# Fitting a minibinder to a colicin-like immunity protein

The surface to be covered combines an arginine-rich helix with a stretch where aspartates, hydrophobic side chains and exposed loop backbone lie close together. It belongs to the self-protective colicin-like immunity protein of Actinomycetes, and the binder is a helical protein of 68 residues.

Target: MTTHGEHRIRTWRRPSEVTPGSAVARQLDLMRRLVDGHLTGPDFARAWLAARRDLLHGGERVREPFERALSEVFYLLDDYPIDPALRSPGDTTDEQLHQGVRDALAKLADLER

Starting binder: MSFLKFVQKMYQGKLGGTLRNEKDFNKILAKYESDFTKEELKKIRKAAKYLLENEDDVDYEDLLEVIQ

Folding the sequences together gives this model.
Amino acid sequence: MTTHGEHRIRTWRRPSEVTPGSAVARQLDLMRRLVDGHLTGPDFARAWLAARRDLLHGGERVREPFERALSEVFYLLDDYPIDPALRSPGDTTDEQLHQGVRDALAKLADLER
Amino acid sequence: MSFLKFVQKMYQGKLGGTLRNEKDFNKILAKYESDFTKEELKKIRKAAKYLLENEDDVDYEDLLEVIQ
């Protein structure tokens, strides 16, 4: 039995390797819930960004190309104001967010093969 | 870039872990600084100070009160 600081850095190359209950696992679940119509864009953005902060703090890492798929979602959110009243032309729309998350999930599914 | 939209951008950066310190704030602000008046910049810096002083959970409504 080791207590060596393994909990500080966790590295995954594909979704099936991700530890249940991890911040990355929450990000994946949130993406599925958005696509399935069980979350609004703003609720997804809040929760997914908070999970991102947790994974950075907790030493969770994902490798390419898993990392790229998640980064694409992050870039969509960078231009996605949570308050709909503050949105303008050129910002990420709800439709673009949904499609971008669907595309990311498809890329992640390809990693399992 | 409007004032309130930038404040929301800072909030979302804090939430997602991209606004951690003064260096991050300066990088985020640099692209948009010329869009704001001196009064707006003063409020933006006050908002950044508030966000950086609070470690984890920040209520967006509390942030809006700070910059009133």

All structures and outcomes here are computed predictions, not measurements, and real binding may differ.

Each trial makes replacements in the current lead, the best binder so far, which at first is the starting design. Target residues are always identified as such; all others are the binder's.

## The first helix and the binder's outer surface

In trial 1, what follows from changing Lys5 to Phe, Gln8 to Ile, Gly17 to Asp and Glu55 to Lys? Lys5 hydrogen-bonds to target Ser88 and forms a salt bridge with target Asp91, while Gln8 hydrogen-bonds to the backbone of target Ile82 and Asp83. Gly17 only grazes the target, and Glu55 has no lasting contact.

Result: Predicted affinity is much lower, and the binder cannot be reliably placed. Neither Phe nor Ile can supply side-chain hydrogen bonds, a plausible cause, though the replacements cannot be judged separately.

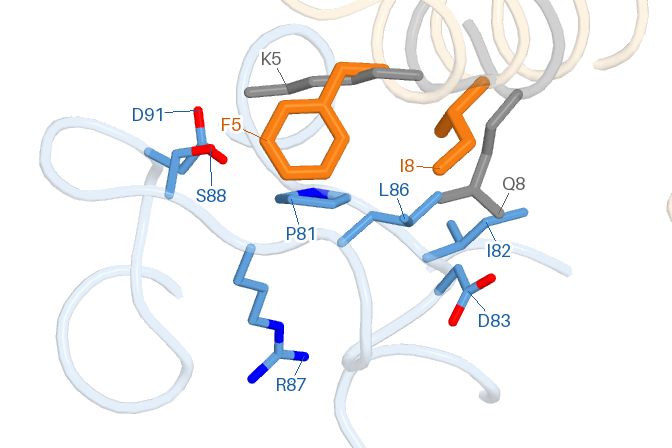
Gln8 to Ile and Lys5 to Phe, with old side chains gray, new ones orange, and target residues, including Ile82 and Asp91, blue. These views use one predicted model apiece and draw its polar contacts as dashes; a bond that most other predictions lack is treated as absent in the text.

Does Glu65 to Lys matter in trial 2? Glu65 sits on the fourth helix, without a stable partner on the target.

Result: Predicted affinity is essentially unchanged, and the starting design remains the current lead. Lys65 finds no partner either, which probably explains why the charge reversal is tolerated.

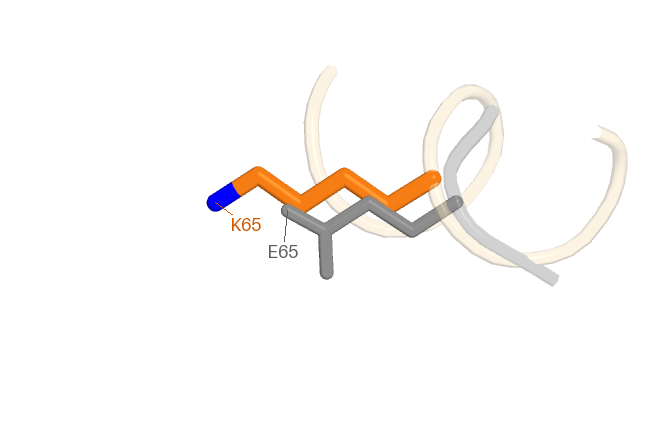
Glu65 to Lys, with no target residue near enough to draw.

What about trial 3, Gln8 to Ser with Leu15 to Phe? Besides its hydrogen bonds, Gln8 rests against target Pro81, Ile82, Asp83 and Leu86; Leu15 leans on target Arg46.

Result: The pair gives far lower predicted affinity and no dependable complex. Ser may be too short to reach the loop's backbone, Phe may be too bulky, or both.

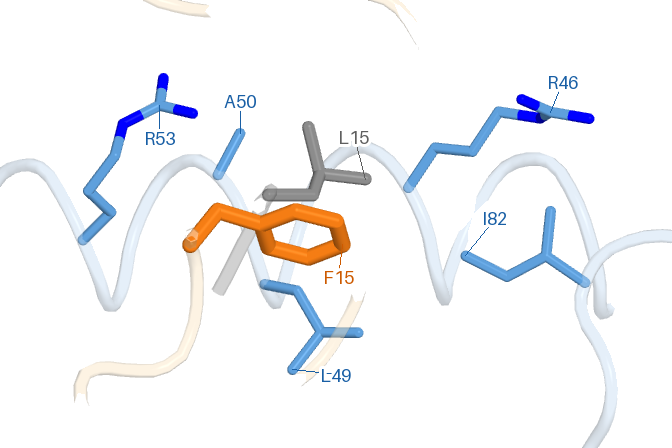
Leu15 to Phe beside target Arg46, Leu49 and Ala50.

How does trial 4 fare, with Gln8 to Met, Lys9 to Arg, Gln12 to Phe and Glu55 to Asp? Gln8 holds the target loop, as does Gln12, which hydrogen-bonds to the backbone of target Tyr80 and Ile82. Lys9 engages both the charge and the backbone of target Asp78; Glu55 is unpaired.

Result: Predicted affinity is much lower, with no trustworthy arrangement of the chains. Glutamine's amide can both donate and accept hydrogen bonds, so losing it beside exposed backbone is a likely cost.

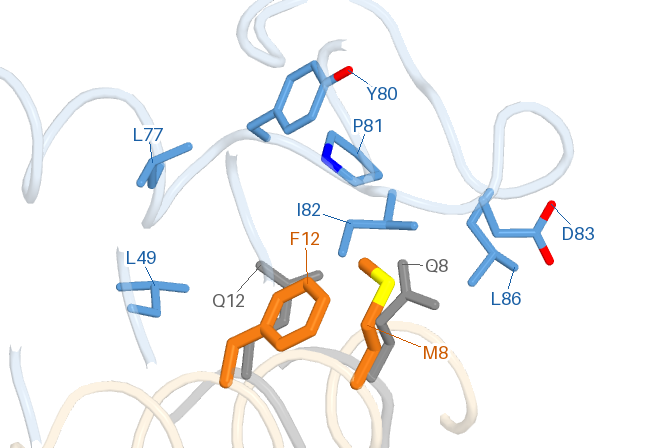
Gln8 to Met and Gln12 to Phe near target Tyr80, Ile82 and Asp83.

## The two ends of the contact helix

Trial 5 changes Thr18 to Ser, in the loop after the first helix. Thr18 lies against target Phe74, so what does removing its methyl group do?

Result: Predicted affinity is higher, and this becomes the current lead. Ser18 hydrogen-bonds to target Arg52 in place of the old contact, and Leu15 now reaches target Ala50. The smaller side chain may let this end of the helix settle closer.

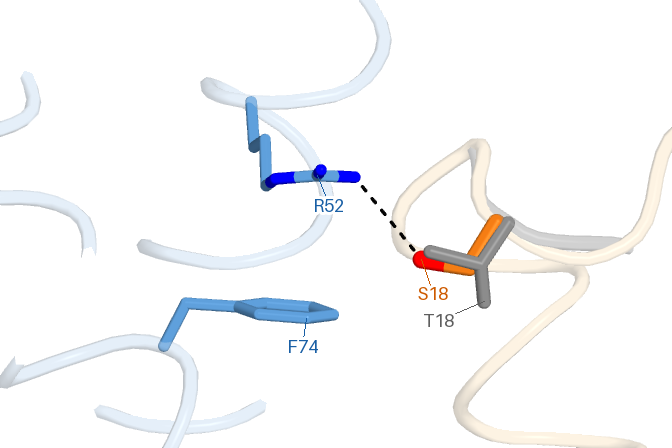
Thr18 to Ser with target Arg52 and Phe74.

In the current lead, Lys5 touches target Pro81 as well as target Ser88 and Asp91. What comes of Lys5 to Asn in trial 6?

Result: This time predicted affinity is lower. Asn5 merely brushes target Leu86 and Ser88, and packing on target Ile82 by Gln8 and on target Ala50 by Leu15 disappears. Gln12 gains a hydrogen bond to the backbone of target Leu77, apparently too little to offset these losses and the missing salt bridge.

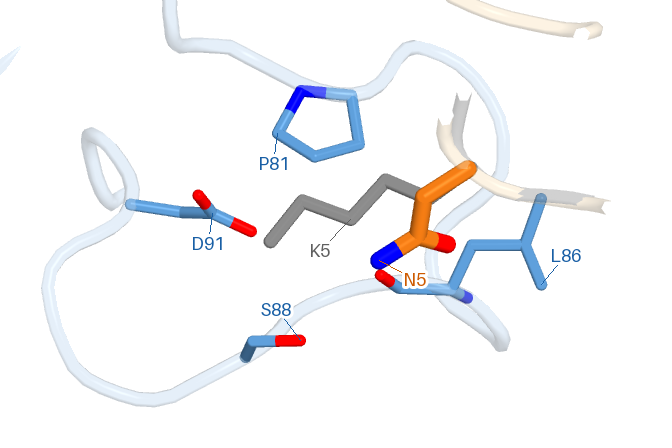
Lys5 to Asn near target Leu86, Ser88 and Asp91.

And if trial 7 changes Lys5 to Ile and Glu55 to Ser? Lys5 has those same partners, while Glu55 skims target Arg53.

Result: Predicted affinity is far lower, and the binder's position becomes uncertain. Since Glu55 makes so little contact, losing lysine's charge and reach is the likelier cause.

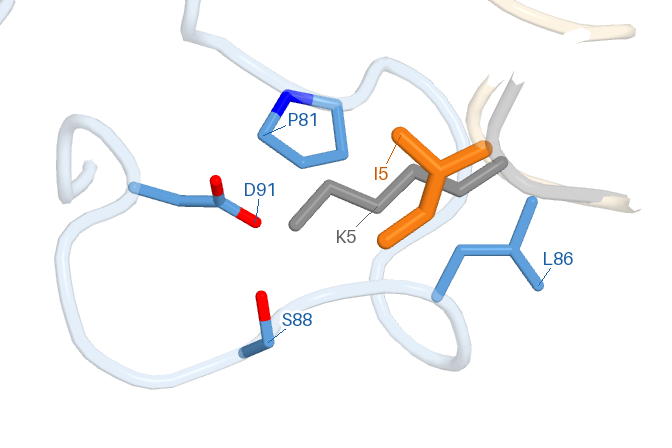
Lys5 to Ile beside target Pro81, Ser88 and Asp91.

What happens in trial 8, with Lys9 to Ile, Gln12 to Met, Leu15 to Gln and Ser18 to Gln? Lys9 pairs with target Asp78, Gln12 bonds to the target loop, Leu15 nestles among target Arg46, Leu49 and Ala50, and Ser18 bonds to target Arg52.

Result: Much lower predicted affinity accompanies an unreliable complex. Hydrophobic groups replace polar contacts, and a polar group replaces a hydrophobic contact, so several mismatches may contribute.

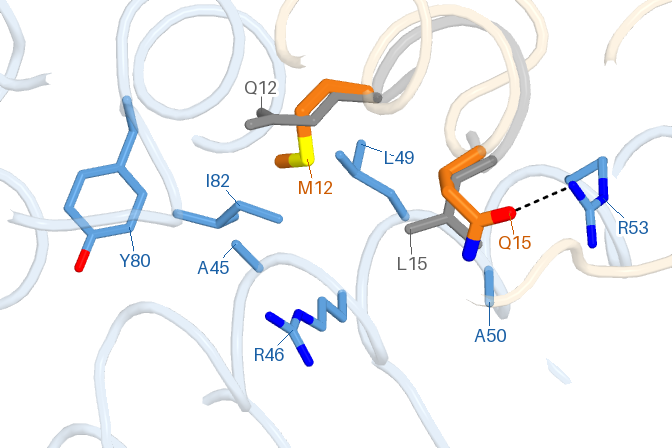
Gln12 to Met and Leu15 to Gln among target Arg46, Leu49, Tyr80 and Ile82.

## Between the target's arginines and its loop

Tyr11, on the first helix, only just reaches target Arg46, and Glu65 remains unpaired. What do Tyr11 to Trp and Glu65 to Lys do in trial 9?

Result: Predicted affinity is higher, and both replacements enter the current lead. Trp11 lies against target Arg46 and Ile82, its larger ring apparently spanning helix and loop. Since Glu65 to Lys alone makes little difference in trial 2, Trp probably deserves the credit.

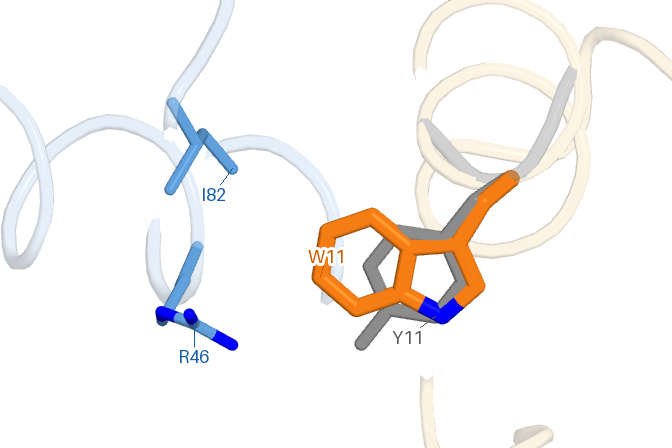
Tyr11 to Trp with target Arg46 and Ile82.

Lys14 holds its positive charge near that of target Arg53, which Asp56 now touches only lightly. Where do Lys14 to His and Asp56 to Glu take trial 10?

Result: Predicted affinity stays about level, so the current lead stands. Both new residues only graze target Arg53; easing the charge repulsion seems to bring little here.

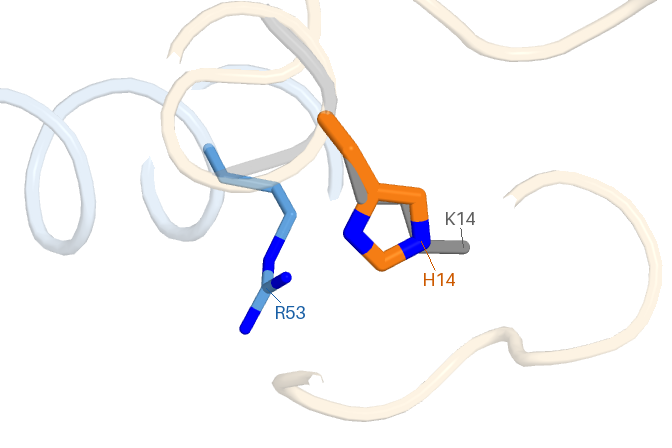
Lys14 to His beside target Arg53.

What if trial 11 combines Lys14 to His and Asp56 to Glu with Gln8 to His and Asp57 to Ile? Gln8 still bonds to the backbone of target Ile82 and Asp83, and Asp57, in a binder loop, forms a salt bridge with target Arg53.

Result: The combination has higher predicted affinity, and all four replacements pass into the current lead. His8 keeps the hydrogen bonds and adds packing against target Pro81 and Ile82, although Lys5 leaves that proline. The backbone of His14 bonds to target Arg53, Ile57 rests against the same arginine, and Glu56 stays marginal. Given trial 10, the gain plausibly involves the polar ring of His8 or the hydrophobic contact of Ile57, but neither is tested alone.

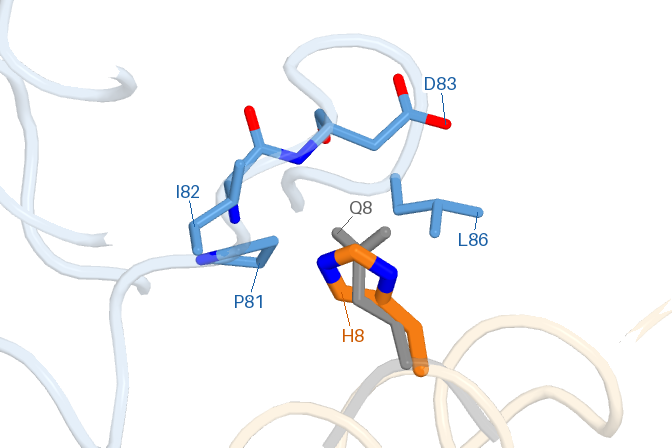
Gln8 to His with target Pro81, Ile82, Asp83 and Leu86.

## Around target Arg53 and Asp91

How do Lys5 to Leu, Asn54 to Asp, Glu56 to His and Ile57 to Val play out in trial 12? Lys5 engages target Ser88 and Asp91; Ile57 presses on target Arg53, which Asn54 and Glu56 scarcely reach.

Result: Predicted affinity comes out lower. Leu5 touches target Pro81 but loses the polar contacts, probably the main cost, even though Lys9 gains a salt bridge to target Asp79. Val57 preserves the packing, His56 remains peripheral, and Asp54 has no lasting contact.

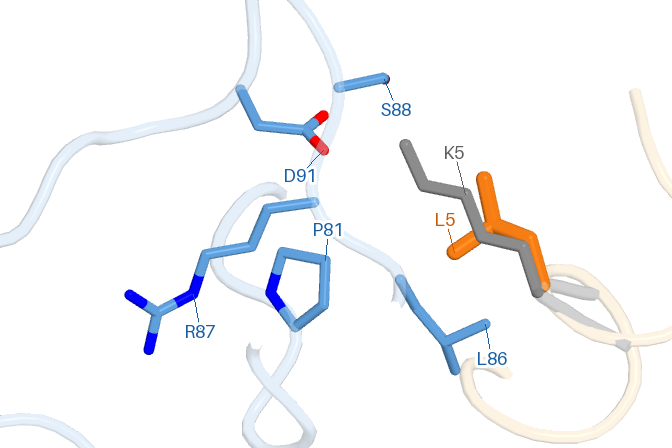
Lys5 to Leu near target Pro81, Ser88 and Asp91.

His14 bonds to target Arg53 through its backbone. What does His14 to Tyr change in trial 13?

Result: Tyrosine gives lower predicted affinity. It keeps that bond and adds packing on the arginine, while Gln12 gains contacts with target Leu49 and Leu77. However, Glu55 loses a backbone hydrogen bond to target Arg53. That loss may matter, but the contacts do not clearly explain the outcome.

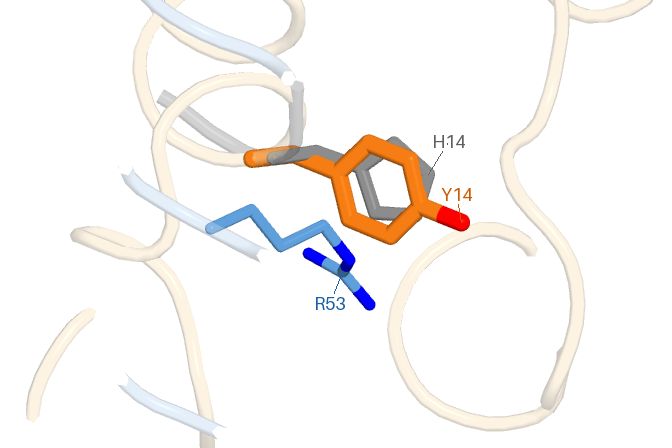
His14 to Tyr next to target Arg53.

## The contact helix and its closing turn

What should we expect from His8 to Tyr and Gly17 to Met in trial 14? His8 bonds to the backbone of target Ile82 and Asp83, while Gly17 lightly touches target Arg52, Arg53 and Leu56.

Result: Predicted affinity is much lower. Tyr8 retains its packing but loses the bond to target Ile82, and Trp11 loses contact with that residue too. Met17 engages target Arg52, Arg53 and Leu56, and Lys9 and Gln12 gain contacts. A poorer fit at the loop, or the loss of glycine's flexibility, may outweigh these additions.

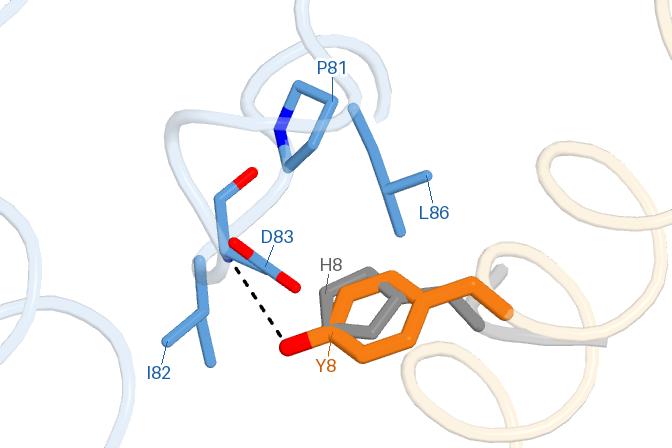
His8 to Tyr among target Pro81, Ile82, Asp83 and Leu86.

Leu15 sits against target Arg46, Leu49 and Ala50, and Ile57 against target Arg53. How does trial 15 respond to Leu15 to Tyr and Ile57 to Leu?

Result: Far lower predicted affinity follows, although both positions keep their partners and Gln12 and Ser18 add contacts. His8 loses its bond to the backbone of target Asp83, suggesting that extra bulk at position 15 may disturb the helix farther along.

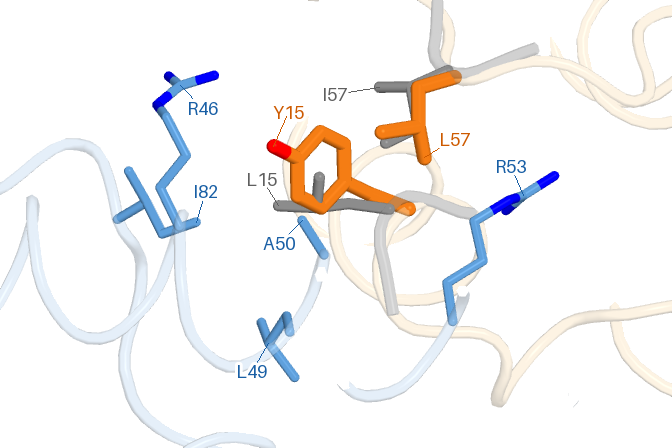
Leu15 to Tyr and Ile57 to Leu with target Arg46, Leu49, Ala50 and Arg53.

What of Lys5 to Arg and Leu15 to Gly in trial 16? Lys5 pairs with target Ser88 and Asp91, and Leu15 covers the patch around target Leu49.

Result: Predicted affinity is much lower, and the binder shifts on the target. Arg5 finds no stable partner, Gly15 hardly reaches target Leu49, and His14 loses its bond to target Arg53. Removing leucine may unseat the helix, so arginine cannot be judged on its own.

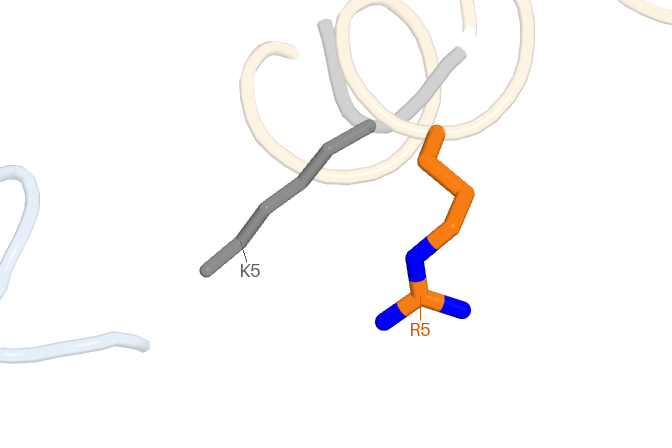
Lys5 to Arg, with the old binder overlaid on the new pose and no target residue near enough to draw.

What do His8 to Phe, His14 to Lys, Gly16 to Leu and Ser18 to Ile yield in trial 17? His8 bonds to the target loop, the backbones of His14 and Gly16 bond to target Arg53 and Arg52 respectively, and Ser18 now only brushes target Arg52 and Phe74.

Result: Predicted affinity is far lower, with no reliable placement. Phe lacks histidine's hydrogen-bonding nitrogens, and Leu may crowd the end of the helix, but the individual effects are unresolved.

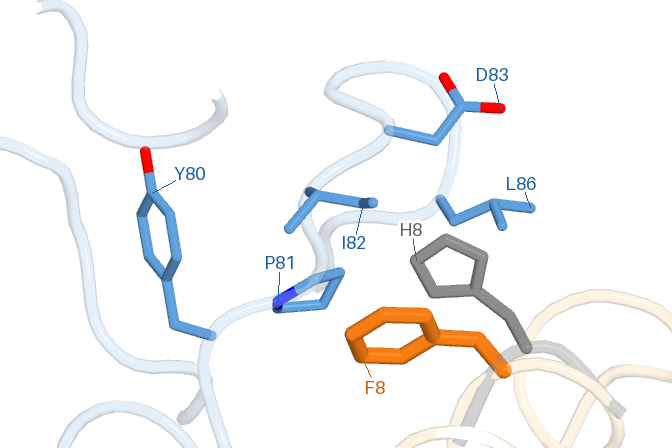
His8 to Phe near target Pro81, Ile82 and Asp83.

## The whole interface

The best design comes from trial 11, with much higher predicted affinity than the start and a confidently modelled interface. It carries Gln8 to His, Tyr11 to Trp, Lys14 to His, Thr18 to Ser, Asp56 to Glu, Asp57 to Ile and Glu65 to Lys.

Final binder: MSFLKFVHKMWQGHLGGSLRNEKDFNKILAKYESDFTKEELKKIRKAAKYLLENEEIVDYEDLLKVIQ

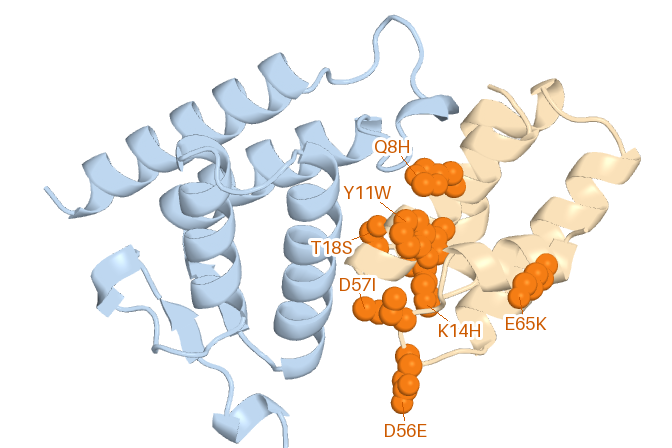
The final complex, with the target pale blue, the binder pale orange, and side chains that differ from the start as orange spheres.

What, then, does this target want? The predictions favor a first helix that answers its aspartates with lysines: Lys5 for target Asp91 and Lys9 for target Asp78. They favor side chains that both pack and hydrogen-bond along the loop around target Ile82, as His8 and Gln12 do, with the broad ring of Trp11 alongside.

Toward the target's arginines, the favored design has a medium-sized aliphatic Leu15 and a small, polar Ser18. Backbone hydrogen bonds from His14, Gly16 and Glu55, together with packing by Ile57, engage target Arg52 and Arg53.

The predictions disfavor designs that remove Lys5, put tyrosine at position 14, strip hydrogen-bonding groups from positions 8 and 12, or make position 15 aromatic, polar or tiny, though the evidence for positions 8, 12 and 15 comes from combined replacements. Added contacts alone do not ensure higher predicted affinity, particularly when existing hydrogen bonds are lost in exchange.